# Nanobody substitutions against a MaoC family dehydratase

The target is a MaoC family dehydratase from Chryseobacterium.

Target sequence: MIIINNFNEYRSLEGQMIGISAWHTIDQDQINRFADATLDNQWIHTDKERAEKDGPFKSTIAHGYLTLSLIPYLWKQIADVRNVKMEINYGIENLKFGDAVPVNSEVKLQAMVKSVINLRGTVKAVVEAKLLIKDHIKPAYTGDVVFLYHFKD

Starting nanobody, numbered sequentially: QVQLQQSGGGLVQAGGSLRLSCAASGRLKSLLIMGWFRQAPGKEREFVGGIVLPLNRTTYADSVRGRFTISRDDAKATVYLQMNSLKPEDTAVYYCATAKFVVAGDPFDNLDIWGQGTQVTVSS

Predicted starting complex, target first:
């Protein structure tokens, strides 16, 4: 985990592959809770028997958006941005989903600081994110996560 | 893959000083971190100090804080460990190490690119 104390430090990391998260296992309980929270209870995510029999995979799979929603958790394992008055999840650009994530797969976030600019006191950081799946060649997704910050003084 | 070539070291009396060098085969600005480690006979390898290169931020183990200083020369692609006020307890093989990127947790854990090691012997 790299500690980032201010804009100048964040900008100094431009172009760096600054780290990877620990492996996180996406189990069926996490999938089911996300399904309930988002009202997306499609059988491919929640019905083990049907997913194994009738689905294109030999298991249930995580929602693509579940895997994306892990970014705040996994990012905090890579970078600790301190001295912040406000942080906003502003957007995600160029998002492309890749491989499906079967239940009990291990995933980890790989992050590169793409750009950091100061827009009249609002710091815009663009972080290239890639969610890797253990033993897969293709990632679960790639995208550019956009954070906005106001640093303390 | 980047390679690390170490130099320096040797025999010194207690209270003396040595400077170790760790030269990278590429530019330092292509590296995120560099760590220094040591291993005394019969002991586990331990962290000595490290640098986050883009930030020029150093950290040191408690046992060496105030006595050891990490510096760099970007033109020579080299990171230095200046060891002052040496004690017999500092006797060890010293290693520099780096990685392509940091694994979660302590940035100096699980480094995967190592220098060949340099013996430091501090006599009383």
């Amino acid at each position: 985990m790299i500690i980032i104390n201010n804009f100048n430090e964040y900008r100094s990391l431009e172009g760096q592959m600054i780290g990877i998260s620990a492996w996180h296992t996406i189990d069926q309980d996490q999938i089911n809770r996300f399904a309930d929270a988002t009202l997306d209870n499609q059988w491919i995510h929640t019905d083990k028997e049907r997913a194994e029999k009738d689905g294109p995979f030999k298991s249930t799979i995580a929602h693509g958006y579940l895997t994306l929603s892990l970014i705040p958790y996994l990012w905090k394992q890579i970078a600790d941005v301190r001295n912040v008055k406000m942080e906003i999840n502003y957007g995600i650009e160029n998002l492309k989903f890749g491989d499906a994530v079967p239940v009990n797969s291990e995933v980890k976030l790989q992050a590169m600081v793409k750009s950091v600019i100061n827009l009249r006191g609002t710091v815009k950081a663009v972080v290239e994110a890639k969610l890797l799946i253990k033993d897969h060649i293709k990632p679960a997704y790639t995208g550019d996560v956009v954070f906005l910050y106001h640093f303390k003084d | 893959q980047v390679q690390l070539q170490q130099s320096g070291g040797g025999l010194v009396q207690a209270g003396g000083s040595l400077r170790l060098s760790c030269a990278a085969s590429g530019r330092l600005k292509s590296l995120l971190i560099m760590g220094w480690f040591r291993q005394a006979p019969g002991k586990e390898r331990e962290f000595v100090g490290g640098i986050v290169l883009p930030l020029n931020r150093t950290t040191y183990a408690d046992s060496v804080r105030g006595r050891f200083t990490i510096s760099r020369d970007d033109a020579k692609a080299t990171v230095y460990l200046q060891m002052n006020s040496l004690k017999p307890e500092d006797t060890a093989v010293y290693y520099c190490a780096t990685a392509k990127f940091v694994v979660a947790g302590d940035p100096f854990d699980n480094l995967d690119i190592w220098g060949q090691g340099t013996q430091v012997t501090v006599s009383s």

All structures and binding effects here come from computation, not measurement.

## Trial 1: P107L

Problem: Is the predicted effect of P107L on affinity positive, negative, or null?

Solution: Null. In the binder's CDR3, P107 only grazes target M1 and I2. Leucine rests against target M1 and binder L32 reaches target I2, but binder V52 and V103 lose hydrophobic contacts, perhaps cancelling the gain. The starting design remains the current lead.

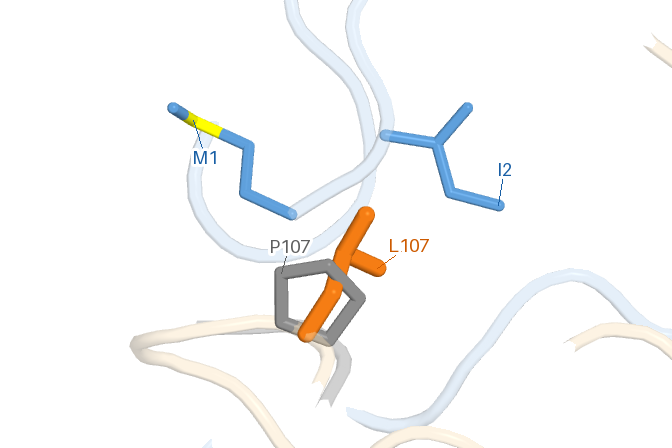
P107L beside target M1 and I2, with the old side chain gray, the new one orange and target residues blue. Each close-up shows one of several predicted models, with close polar atoms joined by dashes; some don't hold up in repeat predictions, and the text doesn't count them.

## Trial 2: F101Y + G105P

Problem: What's the likely effect of F101Y + G105P in CDR3?

Solution: Likely no real change. Tyrosine lies against target M17 and I20 as phenylalanine does, and proline preserves glycine's backbone hydrogen bond with target M1. Neither substitution is kept.

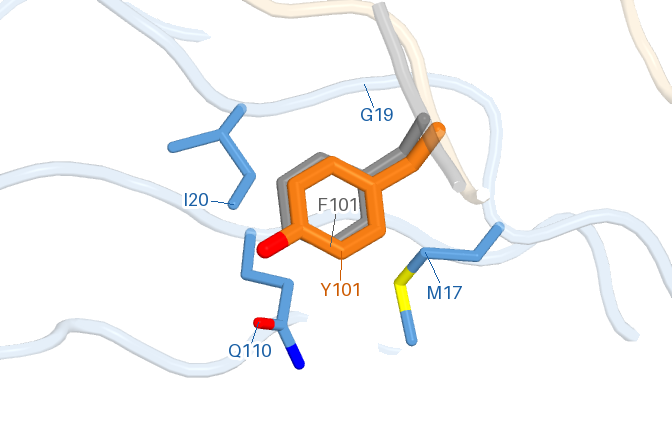
F101Y with target M17, G19, I20 and Q110.

## Trial 3: P54R + F101Y + D106E + P107L

Problem: True or false: compared with the current lead, P54R + F101Y + D106E + P107L changes predicted binding very little.

Solution: False; predicted binding improves. In CDR2, R54 retains proline's contacts with target L13 and Q16 and adds hydrogen bonds, which proline cannot donate, to Q16 and the E14 backbone. Binder Y101 spreads across target M17 through I20, and binder V102 gains a backbone bond with target I18. Binder E106 and L107 make little contact. No single substitution can be credited, and all four carry forward.

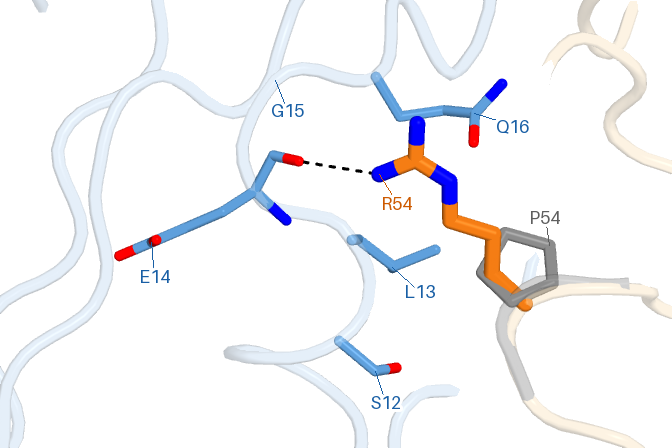
P54R with target S12 through Q16.

## Trial 4: R54A + Y101E

Problem: Is R54A + Y101E predicted to be a gain-of-affinity pair?

Solution: No, predicted affinity is about unchanged. Alanine gives up arginine's hydrogen bonds, while glutamate touches target M17 and I20 but no longer I18 or G19. The contacts do not explain why this costs so little, though the result suggests that neither original side chain is indispensable. The current lead stands.

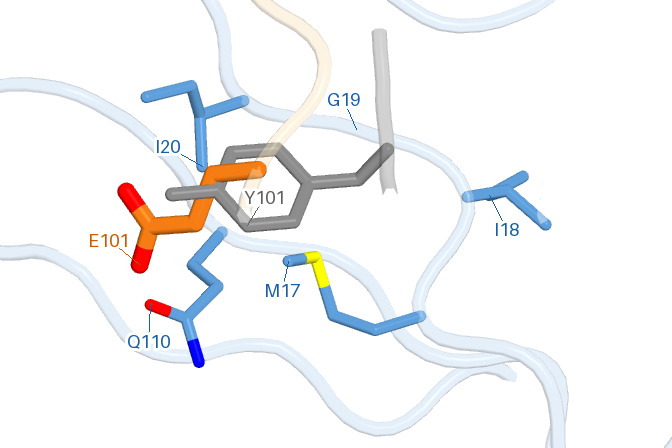
Y101E with target M17 through I20 and Q110.

## Trial 5: K100F + V102T

Problem: Is K100F + V102T in CDR3 an upgrade?

Solution: Yes, a predicted upgrade. T102 preserves the backbone pairing with target strand residues I18 and I20 and adds a side-chain hydrogen bond to the I18 backbone. Threonine offers valine's strand-friendly branching plus a hydroxyl, which plausibly suits a strand edge. Binder F100, like the lysine, only skims target Q16 and M17, but may still contribute. Both join the current lead.

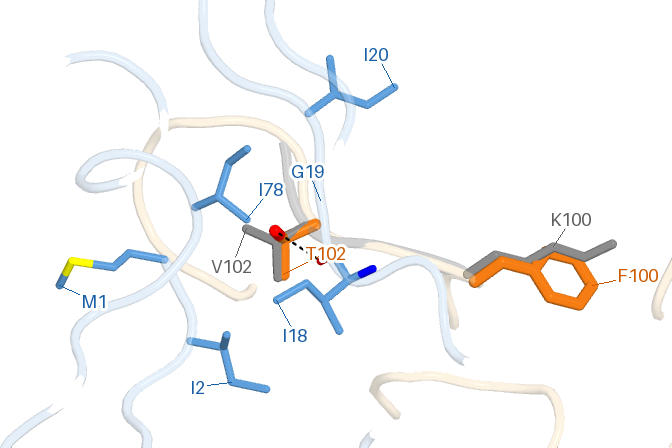
V102T and K100F with target M1, I2, I18 through I20 and I78.

## Trial 6: S30G + L31P + T102E + A104I

Problem: Is the computed effect of S30G + L31P + T102E + A104I on affinity positive, negative, or null?

Solution: Strongly negative, and the variant cannot be placed reliably on the target. In the current lead, CDR1's S30 and L31 sit by target Q16, while binder T102 and A104 pair with the target strand. Proline may distort CDR1, or larger side chains may crowd that pairing. All four are dropped.

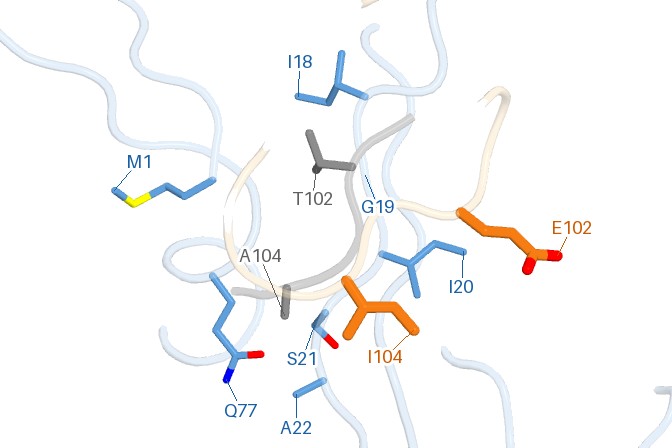
T102E and A104I laid onto the earlier pose, with target M1, I18 through A22 and Q77.

## Trial 7: R54P + F100K + T102V + L107P

Problem: What's the likely effect of R54P + F100K + T102V + L107P, all returns to starting residues?

Solution: Likely a large loss in predicted binding. P54 forfeits hydrogen bonds to target S12 and E14, and binder V102 keeps its bond with target I20 but loses those with I18. Binder positions 100 and 107 stay marginal, so the lost bonds are a plausible, unproven cause. The current lead stays.

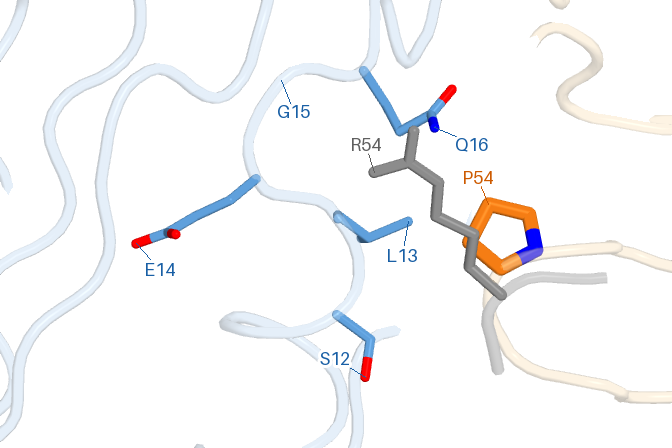
R54P with target S12 through Q16.

## Trial 8: L31F + R54P + Y101V + A104S

Problem: True or false: compared with the current lead, L31F + R54P + Y101V + A104S changes modelled binding very little.

Solution: False; modelled binding deteriorates sharply. On the target, F31 loses a backbone bond to Q16, P54 loses the bonds to S12 and E14, and V101 no longer covers I18 and G19. Binder S104 keeps alanine's contacts. Since alanine at binder position 54 is tolerated in trial 4, proline's rigid backbone, lacking an NH, may matter more than the missing arginine. Nothing carries forward.

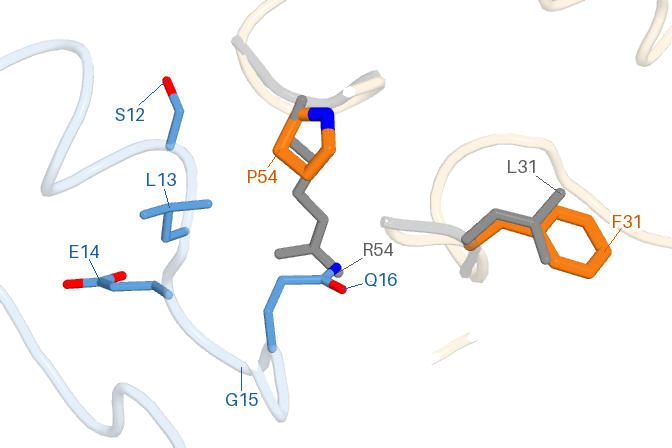
R54P and L31F with target S12 through Q16.

## Trial 9: S30G + V52I + F108Y + D109E

Problem: Does S30G + V52I + F108Y + D109E bring a gain in predicted affinity?

Solution: Yes, predicted affinity improves. The backbones of binder G30 and F100 now hydrogen-bond to target Q16, replacing the bond from binder L31. Glycine's flexibility may let CDR1 settle differently. In CDR2, I52 loses valine's contact with target I2, and CDR3's Y108 and E109 have no lasting target contact. All four enter the current lead, their separate roles unresolved.

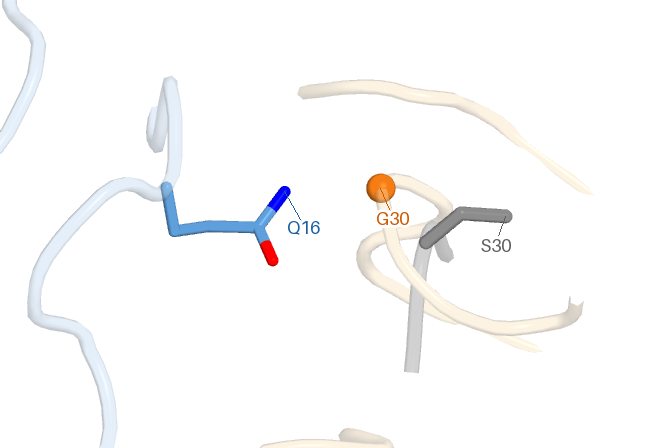
S30G with target Q16.

## Trial 10: L32R + L55I + R57Y + Y101E

Problem: Is L32R + L55I + R57Y + Y101E an upgrade?

Solution: No, a steep predicted downgrade, with no dependable model of the complex. In the current lead, L32 lies against target I2, Q16 and I18, and binder L55 against target E9 and L13. Binder R57 forms a salt bridge with target E9, which tyrosine cannot replace. Losing that bridge or putting charge beside the isoleucines could hurt; Y101E, tolerated in trial 4, seems less suspect. The set is discarded.

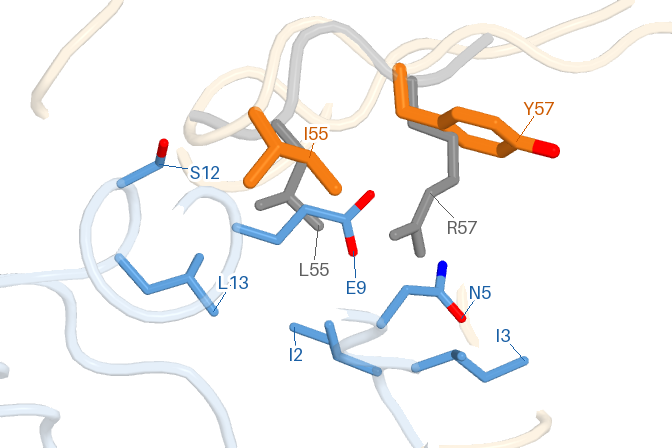
R57Y and L55I laid onto the earlier pose, with target I2, I3, N5, E9, S12 and L13.

## Trial 11: Y101W + G105K

Problem: Is the expected effect of Y101W + G105K on affinity positive, negative, or null?

Solution: Negative. Tryptophan holds on to target M17 and I20 but loses I18. Lysine keeps the backbone bond with target M1 and reaches Q77 in a target helix. Either larger side chain may fit poorly, and neither is kept.

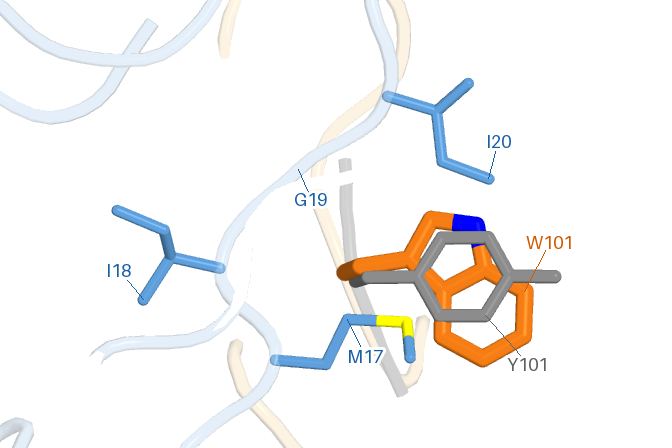
Y101W with target M17 through I20.

## Trial 12: L32N + R54L + Y101W + A104L

Problem: What's the likely effect of L32N + R54L + Y101W + A104L?

Solution: Likely a major loss in computed binding, and no trustworthy placement emerges. Asparagine makes the binder polar opposite target I2 and I18, leucine cannot reproduce the side-chain bonds of binder R54, and W101 and L104 add bulk to CDR3 beside target I20. Any of these could contribute. The current lead is unchanged.

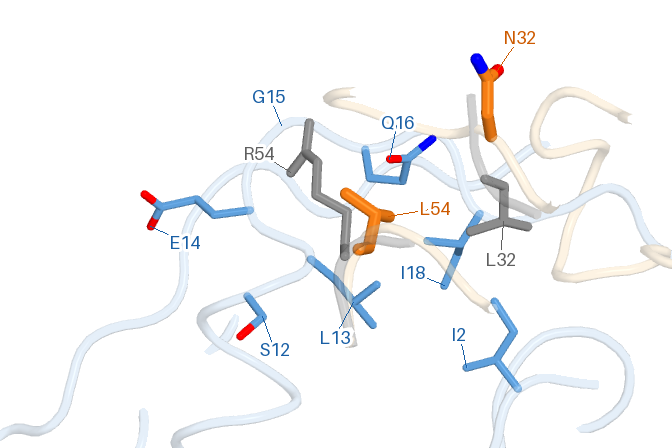
R54L and L32N laid onto the earlier pose, with target I2, S12 through Q16 and I18.

## Trial 13: G105I

Problem: True or false: compared with the current lead, G105I changes predicted binding very little.

Solution: False; predicted binding deteriorates greatly. The backbone bond with target M1 survives and isoleucine meets target Q77, so lost contacts are not the explanation. Lysine also reaches Q77 in trial 11's losing pair, whereas the tolerated proline of trial 2 does not. Bulk pointing that way may strain CDR3. Glycine stays.

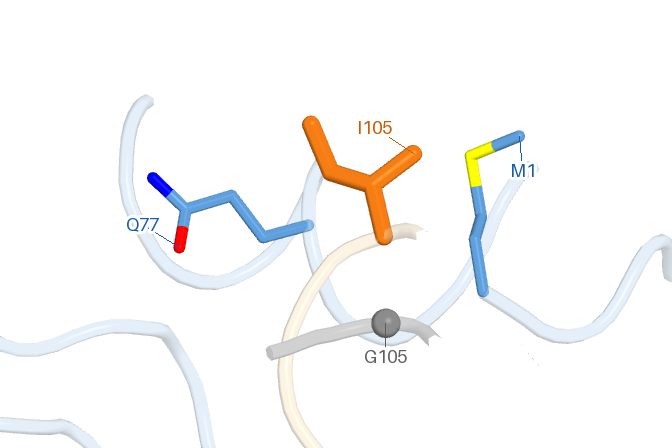
G105I with target M1 and Q77.

## Trial 14: L28T

Problem: Is L28T in CDR1 predicted to be a gain-of-affinity substitution?

Solution: Yes, predicted affinity improves. Neither residue consistently touches the target, so contacts offer no explanation. A smaller, more polar side chain might influence the loop's shape. T28 joins the current lead.

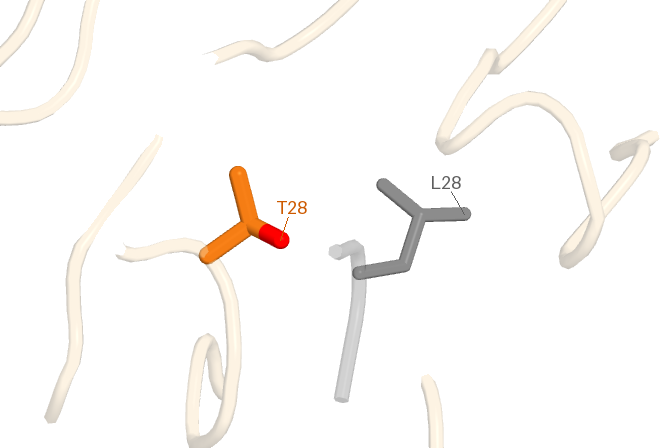
L28T with the old binder laid onto the new pose and no target residue near enough to draw.

## Trial 15: R54K + E106Q

Problem: Is R54K + E106Q an upgrade?

Solution: No, more of a predicted sidegrade. Lysine, another long hydrogen-bond donor, keeps the bond to target E14's backbone and rests against S12, L13 and Q16, though arginine's other bonds disappear. Binder Q106, like glutamate, only brushes target M1. Neither is adopted.

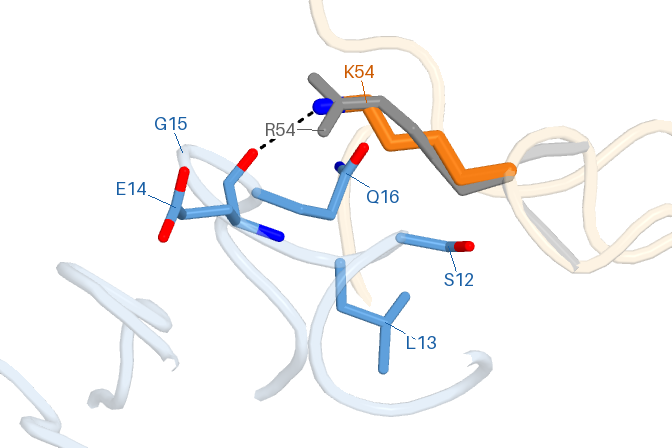
R54K with target S12 through Q16.

## What this target wants from a binder

The best design comes from trial 14 and carries L28T + S30G + V52I + P54R + K100F + F101Y + V102T + D106E + P107L + F108Y + D109E. It is predicted to bind far better than the start, with a confidently modelled interface.

Final sequence: QVQLQQSGGGLVQAGGSLRLSCAASGRTKGLLIMGWFRQAPGKEREFVGGIILRLNRTTYADSVRGRFTISRDDAKATVYLQMNSLKPEDTAVYYCATAFYTVAGELYENLDIWGQGTQVTVSS

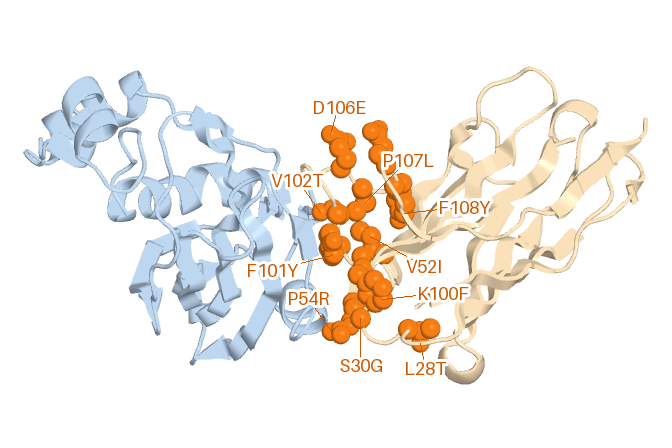
The final complex, with the target pale blue, the binder pale orange and side chains that differ from the start as orange spheres.

The predictions favor a CDR3 whose backbone pairs with target I18, I20 and M1 through binder positions 102, 104 and 105. The preferred residues are threonine at 102, with its extra hydrogen bond, a small alanine at 104 and glycine at 105. Tyrosine at binder 101 covers target M17, I18 and I20, although a ring appears optional.

Elsewhere, they favor hydrophobic binder residues at 32, against target I2 and I18, and at 55, against target L13, with binder R57 opposite target E9; none of these is tested alone. Arginine or lysine at binder 54 suits the backbone around target E14. In CDR1, glycine at 30 bonds to target Q16, and threonine at 28 helps without direct contact.

The clearest thing to avoid is isoleucine at binder 105. On the weaker evidence of combined substitutions, the predictions also disfavor proline at 54, polar or charged residues at 32, tryptophan at 101, glutamate at 102 and bulk at 104.